The surface this binder covers is a run of strands edged by loops and helices, with both greasy and charged side chains on show. It belongs to an 8-oxo-dGTP diphosphatase from Alphaproteobacteria, and the binder is a 78-residue miniprotein with two helices and an acidic tail. All structures and binding effects here are computed, and only experiments could confirm them.

Target sequence: MYLNVVACILKKNEKILISSRPQNKIFSGFFEFPGGKINPNEFVIEALKREIYEELGVMIDLRSIFFLKSYHVIQRKKKIRLIFFLCLNWFGEIFSKELQEFKWISPLSLNEFKMLKSNDKIINYLLSRSFPTTY

Starting binder: MEEEIEKVEEAFQKAEKKINQALRFLEELLKNPNVTEEEKRIIRKLMKKLEKALKHAYDALFEFDESFDFFDEEEEEE

Modelled complex:
Amino acid sequence: MYLNVVACILKKNEKILISSRPQNKIFSGFFEFPGGKINPNEFVIEALKREIYEELGVMIDLRSIFFLKSYHVIQRKKKIRLIFFLCLNWFGEIFSKELQEFKWISPLSLNEFKMLKSNDKIINYLLSRSFPTTY
Amino acid sequence: MEEEIEKVEEAFQKAEKKINQALRFLEELLKNPNVTEEEKRIIRKLMKKLEKALKHAYDALFEFDESFDFFDEEEEEE
């Protein structure tokens, strides 16, 4: 049985949002994409909306969401499915609710940051080709 | 089976793109002064149904993957 995790790549202009992990957690100082675990009996897209609101304080525009890729990884004997979406529009002002540091970066600059290893595949995908900008 | 799941995901992405295109066209119609208020009501109802369909389609796609017990880590290396 897979632990299902959603993650959101928020894009504005030519930049995407990455978030630092809090200093009191494992892999402090590493960056990741906003997201989290899907709760039991929760729709995938509702989990995405909930996690982004909890972390960034914004309501994602569901009409601007695009499925990108899903990946299966085994980490510490756990089966994890990472489900990545692109988000092009949201309502409200992004702010840190958990003392996280946010950075807007070019996808071409992703290799300049300490990213969690589980993100290697999505990072390679983002570096290889342009992705859609429609909403 | 991994290649076949990827084909399903790619087909899903094409459908997702087309549904979003339809939603944008409908949104443009809501701004058209020649469209009556009765027609706008019907258009908004259709848009809401399309959005709901996408929500359920995402769940169906990922329930499908959950129904197959895959370990699709990189198979190129042991």
């Amino acid at each position: 049985m897979y632990l299902n995790v959603v993650a959101c790549i928020l894009k504005k202009n030519e930049k995407i949002l990455i978030s630092s992990r809090p200093q009191n957690k494992i892999f402090s100082g590493f960056f990741e994409f906003p997201g989290g675990k899907i709760n039991p009996n929760e729709f995938v897209i509702e989990a995405l909306k909930r996690e982004i609101y909890e972390e960034l304080g914004v309501m994602i525009d569901l009409r601007s969401i695009f499925f990108l890729k899903s990946y299966h990884v085994i980490q510490r004997k756990k089966k994890i499915r990472l489900i990545f979406f692109l988000c092009l529009n949201w309502f409200g002002e992004i702010f840190s609710k958990e003392l996280q540091e946010f950075k807007w970066i070019s996808p071409l600059s992703l290799n300049e940051f300490k990213m969690l290893k589980s993100n290697d595949k999505i990072i390679n995908y983002l570096l290889s080709r342009s992705f859609p900008t429609t909403y | 089976m991994e290649e076949e799941i990827e084909k399903v995901e790619e087909a899903f992405q094409k459908a997702e793109k087309k549904i979003n295109q339809a939603l944008r066209f409908l949104e443009e119609l809501l701004k058209n002064p020649n469209v009556t208020e009765e027609e706008k009501r019907i258009i908004r109802k259709l848009m809401k149904k399309l959005e709901k369909a996408l929500k359920h389609a995402y769940d169906a796609l990922f329930e499908f993957d959950e129904s197959f017990d895959f370990f699709d880590e990189e198979e190129e290396e042991e």

Each variant is built on the incumbent, the best design so far, and compared with it.

Does Q13L/N20I/H56V/F70A weaken the interaction? Yes, the prediction is far worse, and the binder has no reliable placement. In the incumbent, Q13 on the first helix hydrogen bonds to the backbone of target F67 and L68, while N20 and H56 rest on target F66 and F43. Leucine cannot make those bonds, though any of the four substitutions could be responsible.

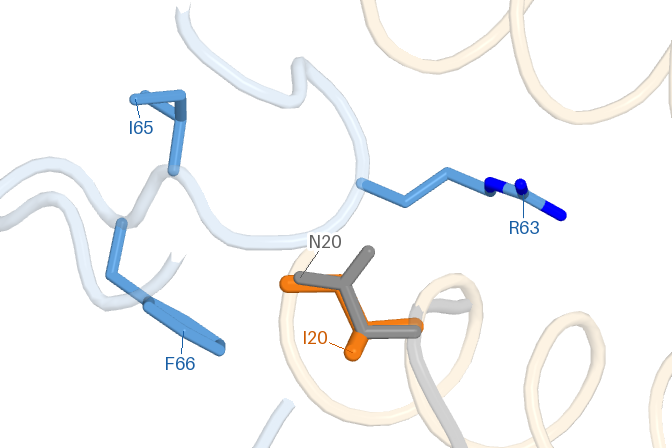
N20I overlaid on the earlier pose near target R63, I65 and F66, with the old side chain gray, the new one orange and the target's residues blue. Here and below, any dashes link polar atoms that lie close in one sampled model; some don't hold up in repeat predictions, and the text doesn't count them.

What happens to binding with N20I/R24Q/K55T/F62L? Predicted binding decreases, and the pose is uncertain. On the second helix, the incumbent's F62 lies against target V44, F67, R81 and I83, and K55 forms a salt bridge with target E46. A smaller leucine and an uncharged threonine may serve those spots less well.

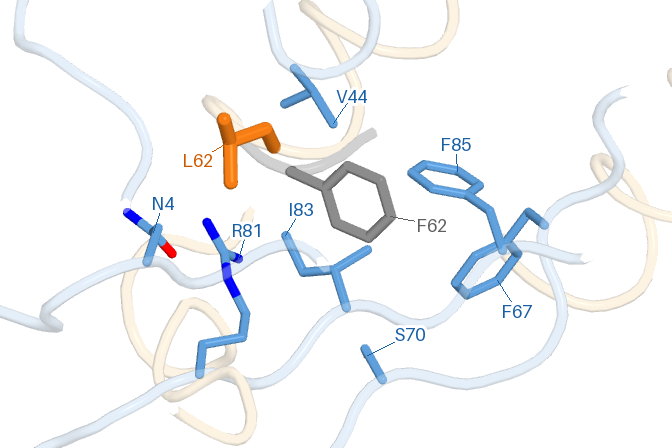
F62L overlaid on the earlier pose among target V44, F67, R81 and I83.

What does L23A/E74S do to affinity? It sharply lowers predicted affinity, leaving no dependable pose. Binder L23 only grazes target R63, and E74 in the tail has no lasting partner, so the contacts do not explain the loss.

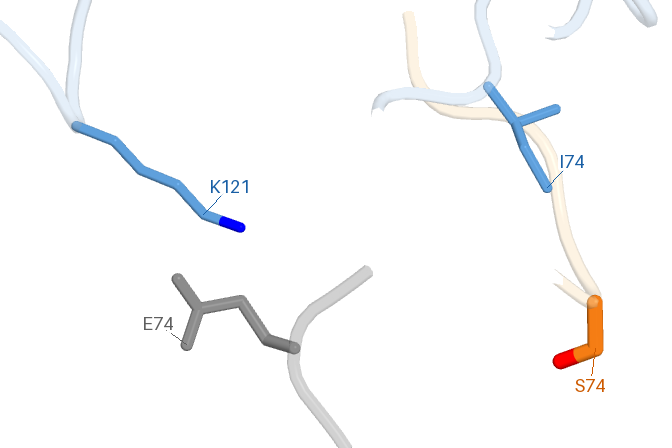
E74S overlaid on the earlier pose near target I74 and K121.

Is R24K/Y58A/D59R/F62M a neutral change? No, it is predicted to be very detrimental, and the binder finds no clear position. Binder Y58 normally covers target I45 and F85, and D59 hydrogen bonds to the backbone of target V44. Removing the rings at 58 and 62 while reversing the charge at 59 plausibly dismantles this hydrophobic patch.

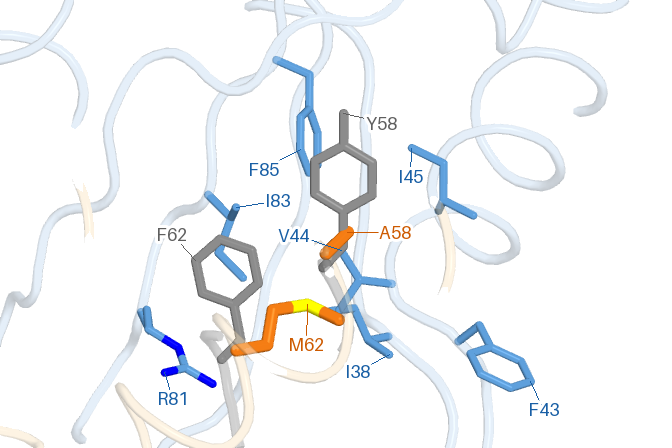
F62M and Y58A overlaid on the earlier pose near target V44, I45, I83 and F85.

Does E66K weaken the interaction? No, the modelled interaction tightens, and this variant becomes the incumbent. The glutamate, late in the second helix, hardly reaches the target. The lysine lies along target R81 and bonds to it through its own backbone, while binder F62 trades target F67 for N4 and I38. Two positive charges now sit close together, so the gain presumably comes from fit.

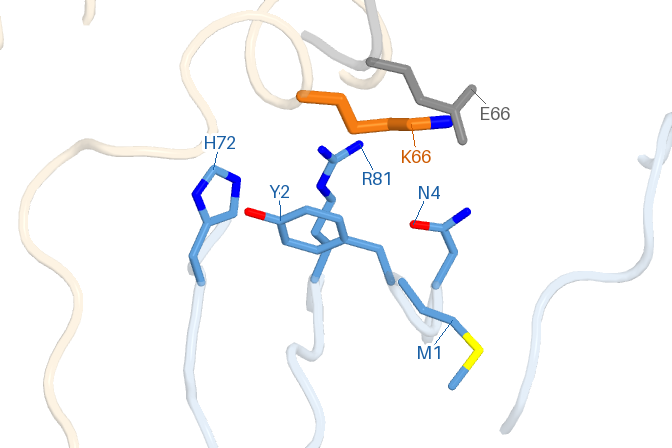
E66K beside target Y2, N4 and R81.

What happens to binding when E76I is introduced? Predicted binding stays put, and the incumbent stands. This tail position goes from brushing target K117 to brushing target I74, which seems too little contact to matter.

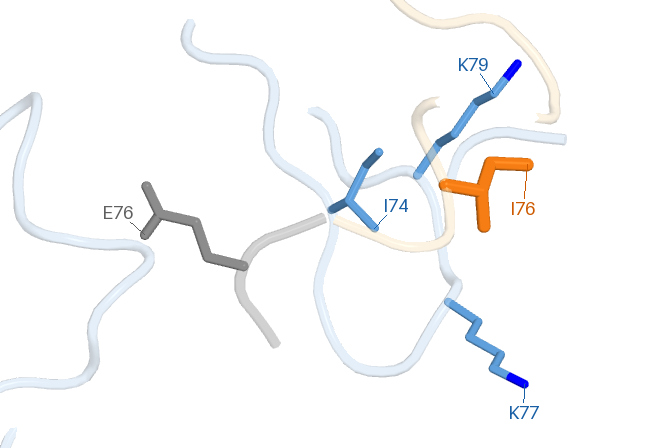
E76I near target I74, K77 and K79, with the old binder overlaid on the new pose.

What does K17R/E76I do to affinity? It leaves predicted affinity about the same, so neither substitution is kept. Unlike the lysine, binder R17 reaches target F66 and P132. I76 now touches target V73, K117 and S118 and pairs backbones with target I74. Extra contacts do not guarantee a gain.

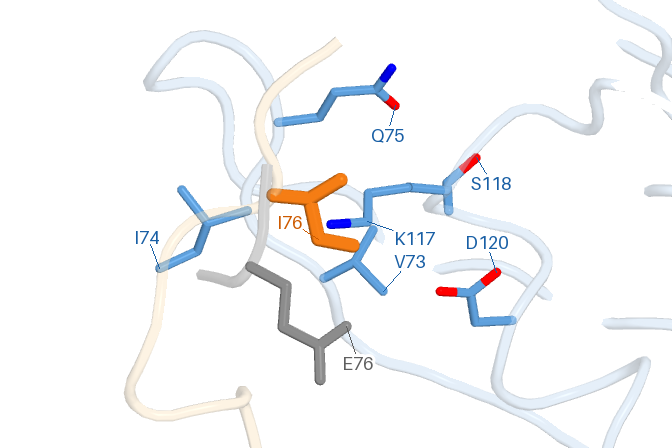
E76I near target V73, I74, K117 and S118.

Is E16G/E73D/E75K/E78Q neutral? No, it is predicted to be beneficial, and all four substitutions carry forward. Glycine gives up the contacts of binder E16 with target F66 and F67, and the pose shifts, bringing binder K17 and N20 onto target F66. In the tail, D73 gains a salt bridge with target K79, while K75 and Q78 have no steady partners. The repositioning may help, but no single substitution can take the credit.

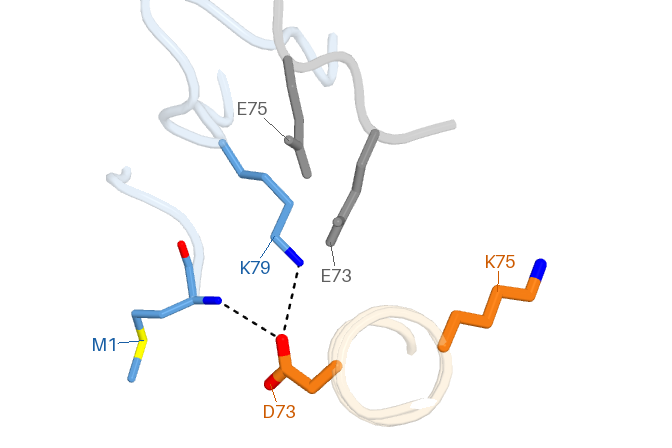
E73D and E75K near target M1 and K79, with the old binder overlaid on the new pose.

Does N20Q/D69Q weaken the interaction? Yes, the predicted weakening is large. Binder Q20 keeps the asparagine's hydrogen bond to the backbone of target I65 and adds one to L62. In the tail, Q69 bonds to target Y2 but loses the aspartate's salt bridge with target R81, and binder D73 parts from target K79. With gains offsetting losses, the contacts do not readily explain such a drop.

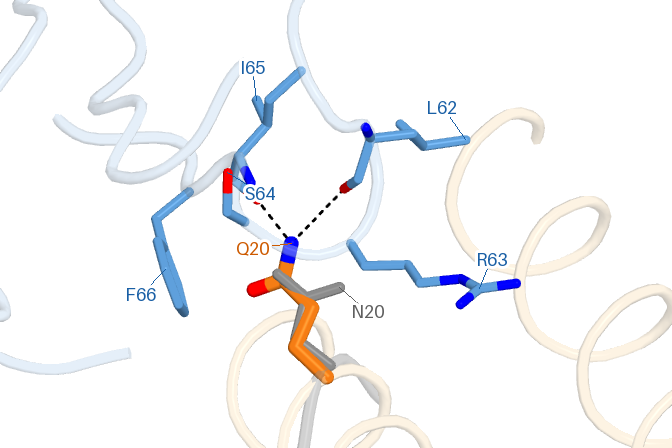
N20Q beside target L62, R63, I65 and F66.

What happens to binding with M47E/E51Q/H56W/K66D? Predicted binding falls steeply. Binder D66 forms a salt bridge with target R81, and W56 rests on target F43 as the histidine did. However, Q51 loses the glutamate's salt bridge with target R63, and the pose shifts, taking binder F62 off target N4 and I38. An attractive new charge pair apparently cannot offset the other changes.

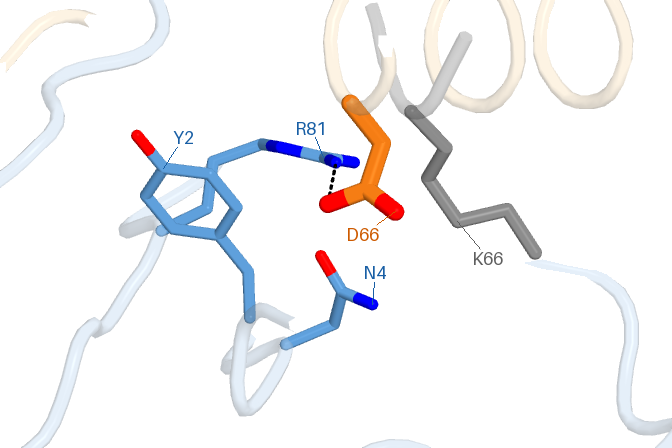
K66D near target Y2, N4 and R81.

What does N20I/E76I do to affinity? It raises predicted affinity, giving a new incumbent. Binder I20 trades a hydrogen bond to the target backbone for packing against target R63 as well as F66, and I76 lies against target K79 in place of a salt bridge. Binder Y58 gains a bond to the backbone of target I65. Isoleucine plausibly suits the ring and long arginine stem beside position 20. Both substitutions appeared earlier without a gain, so their context seems to matter.

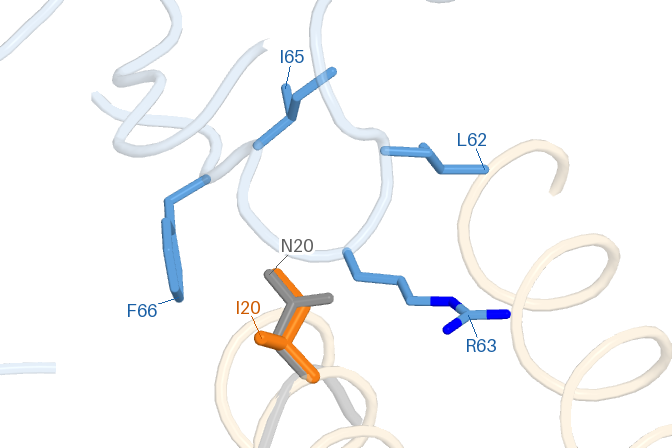
N20I beside target L62, R63, I65 and F66.

Is L54F/F62I/D73I/I76T neutral? No, it is strongly detrimental in the prediction. Binder F54 adds target I45 to its contact with L62, but I62 loses the phenylalanine's reach to target N4 and I38. The tail's D73 and I76 contacts with target K79 disappear, and the pose shifts. Every replacement of binder F62 has come in a losing variant, which suggests the ring matters, though none was tested alone.

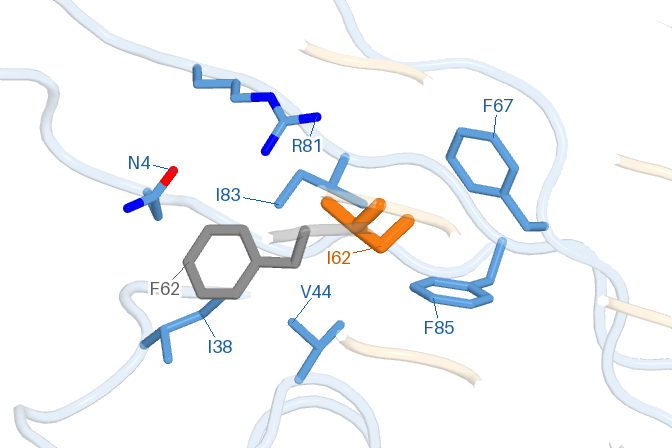
F62I among target N4, I38, V44, F67 and I83.

Does E6N/D65V weaken the interaction? No, it is predicted to tighten, and both substitutions are kept. Binder D65 had a hydrogen bond to target H72 and a salt bridge with R81, whereas valine simply sits against target S70. N6 only skims target K69, but nearby binder E9 gains hydrogen bonds to target S70. A small nonpolar residue at 65 may let the helices settle better.

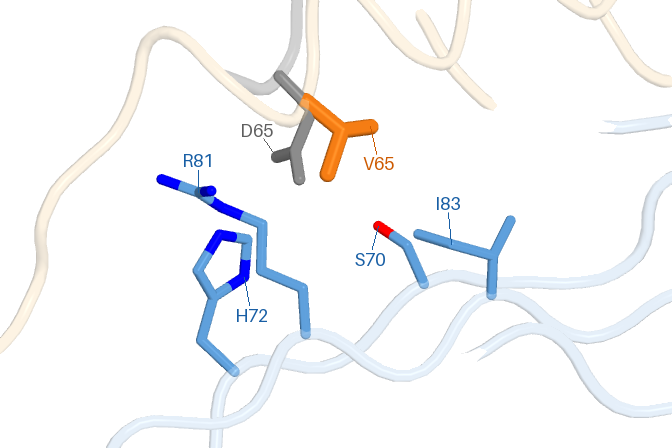
D65V near target S70, H72, R81 and I83.

What happens to binding with E27A/K55G/Y58R/F70L? Predicted binding decreases greatly, with no trustworthy pose. Binder E27 and K55 can no longer pair with target R63 and E46. The incumbent's Y58 nestles among target I45, I65, F66, F67 and F85, a greasy setting that probably suits arginine poorly.

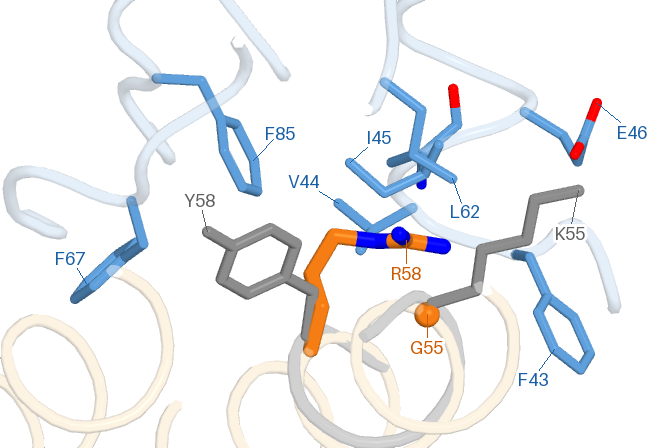
Y58R and K55G overlaid on the earlier pose near target I45, E46, F67 and F85.

What does E9D/E27D/E51K/D59A do to affinity? It lowers predicted affinity dramatically, and the placement is again doubtful. Shortening binder E9 and E27 may put target S70 and R63 out of reach. Lysine at 51 would bring a like charge to target R63, and alanine at 59 cannot keep the side-chain bond to the backbone of target V44.

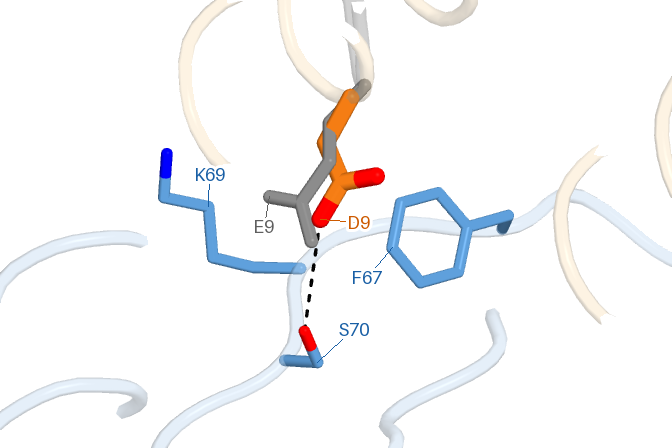
E9D overlaid on the earlier pose near target F67, K69 and S70.

Is K55R/F68I/D69P/E74D neutral? No, it is predicted to be beneficial, and it replaces the incumbent. Binder R55 keeps the lysine's salt bridge with target E46. In the tail, I68 moves its backbone bond from target R81 to H72, P69 gives up target Y2 and K79, and the previously unengaged position 74 pairs backbones with target I74. The tail's new path along this strand may be the source of the gain.

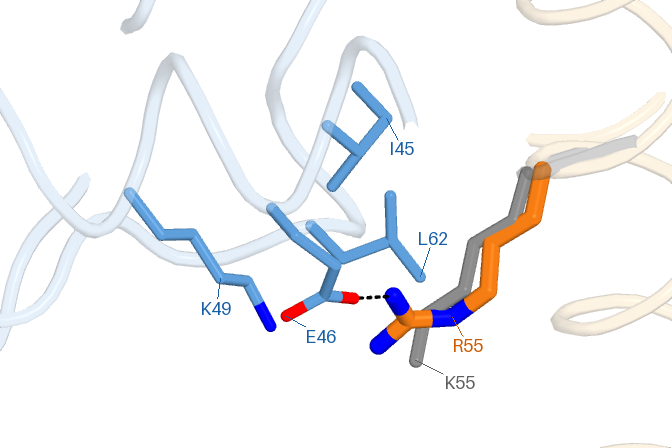
K55R near target I45, E46, K49 and L62.

That variant is the best overall, with a confidently modelled interface and far better predicted binding than the start. It carries E6N/E16G/N20I/K55R/D65V/E66K/F68I/D69P/E73D/E74D/E75K/E76I/E78Q.

Final binder: MEEEINKVEEAFQKAGKKIIQALRFLEELLKNPNVTEEEKRIIRKLMKKLEKALRHAYDALFEFVKSIPFFDDDKIEQ

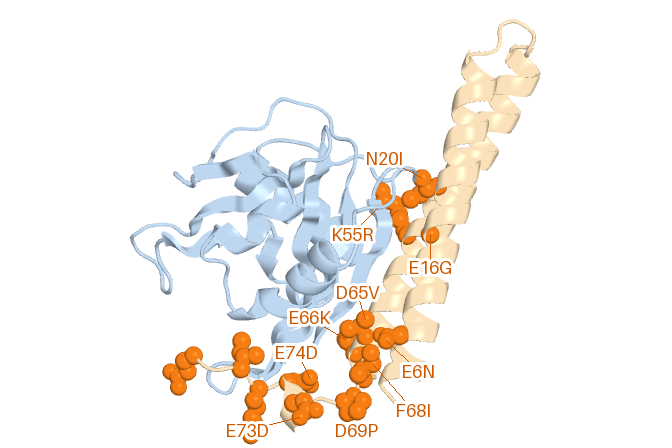
The final complex, with the target pale blue, the binder pale orange and side chains that differ from the start as orange spheres.

The predictions favor a binder with an aromatic center: Y58 against target I45, F66, F67 and F85, and F62 against target I38, V44 and I83. Around it, they favor nonpolar I20 and V65, lysine at 66 along target R81, and polar E9, Q13 and D59 bonding to the target backbone. At the rim, binder E27 and E51 meet target R63, and a positive residue at 55 meets target E46. The tail does best lying along target H72 to I74, with binder F70 and I76 packed against the surface.

Most of these preferences are inferred from grouped substitutions. With that caution, the predictions argue against replacing the central rings, removing the charge pairs at target R63 and E46, or assuming that one more salt bridge means a better design.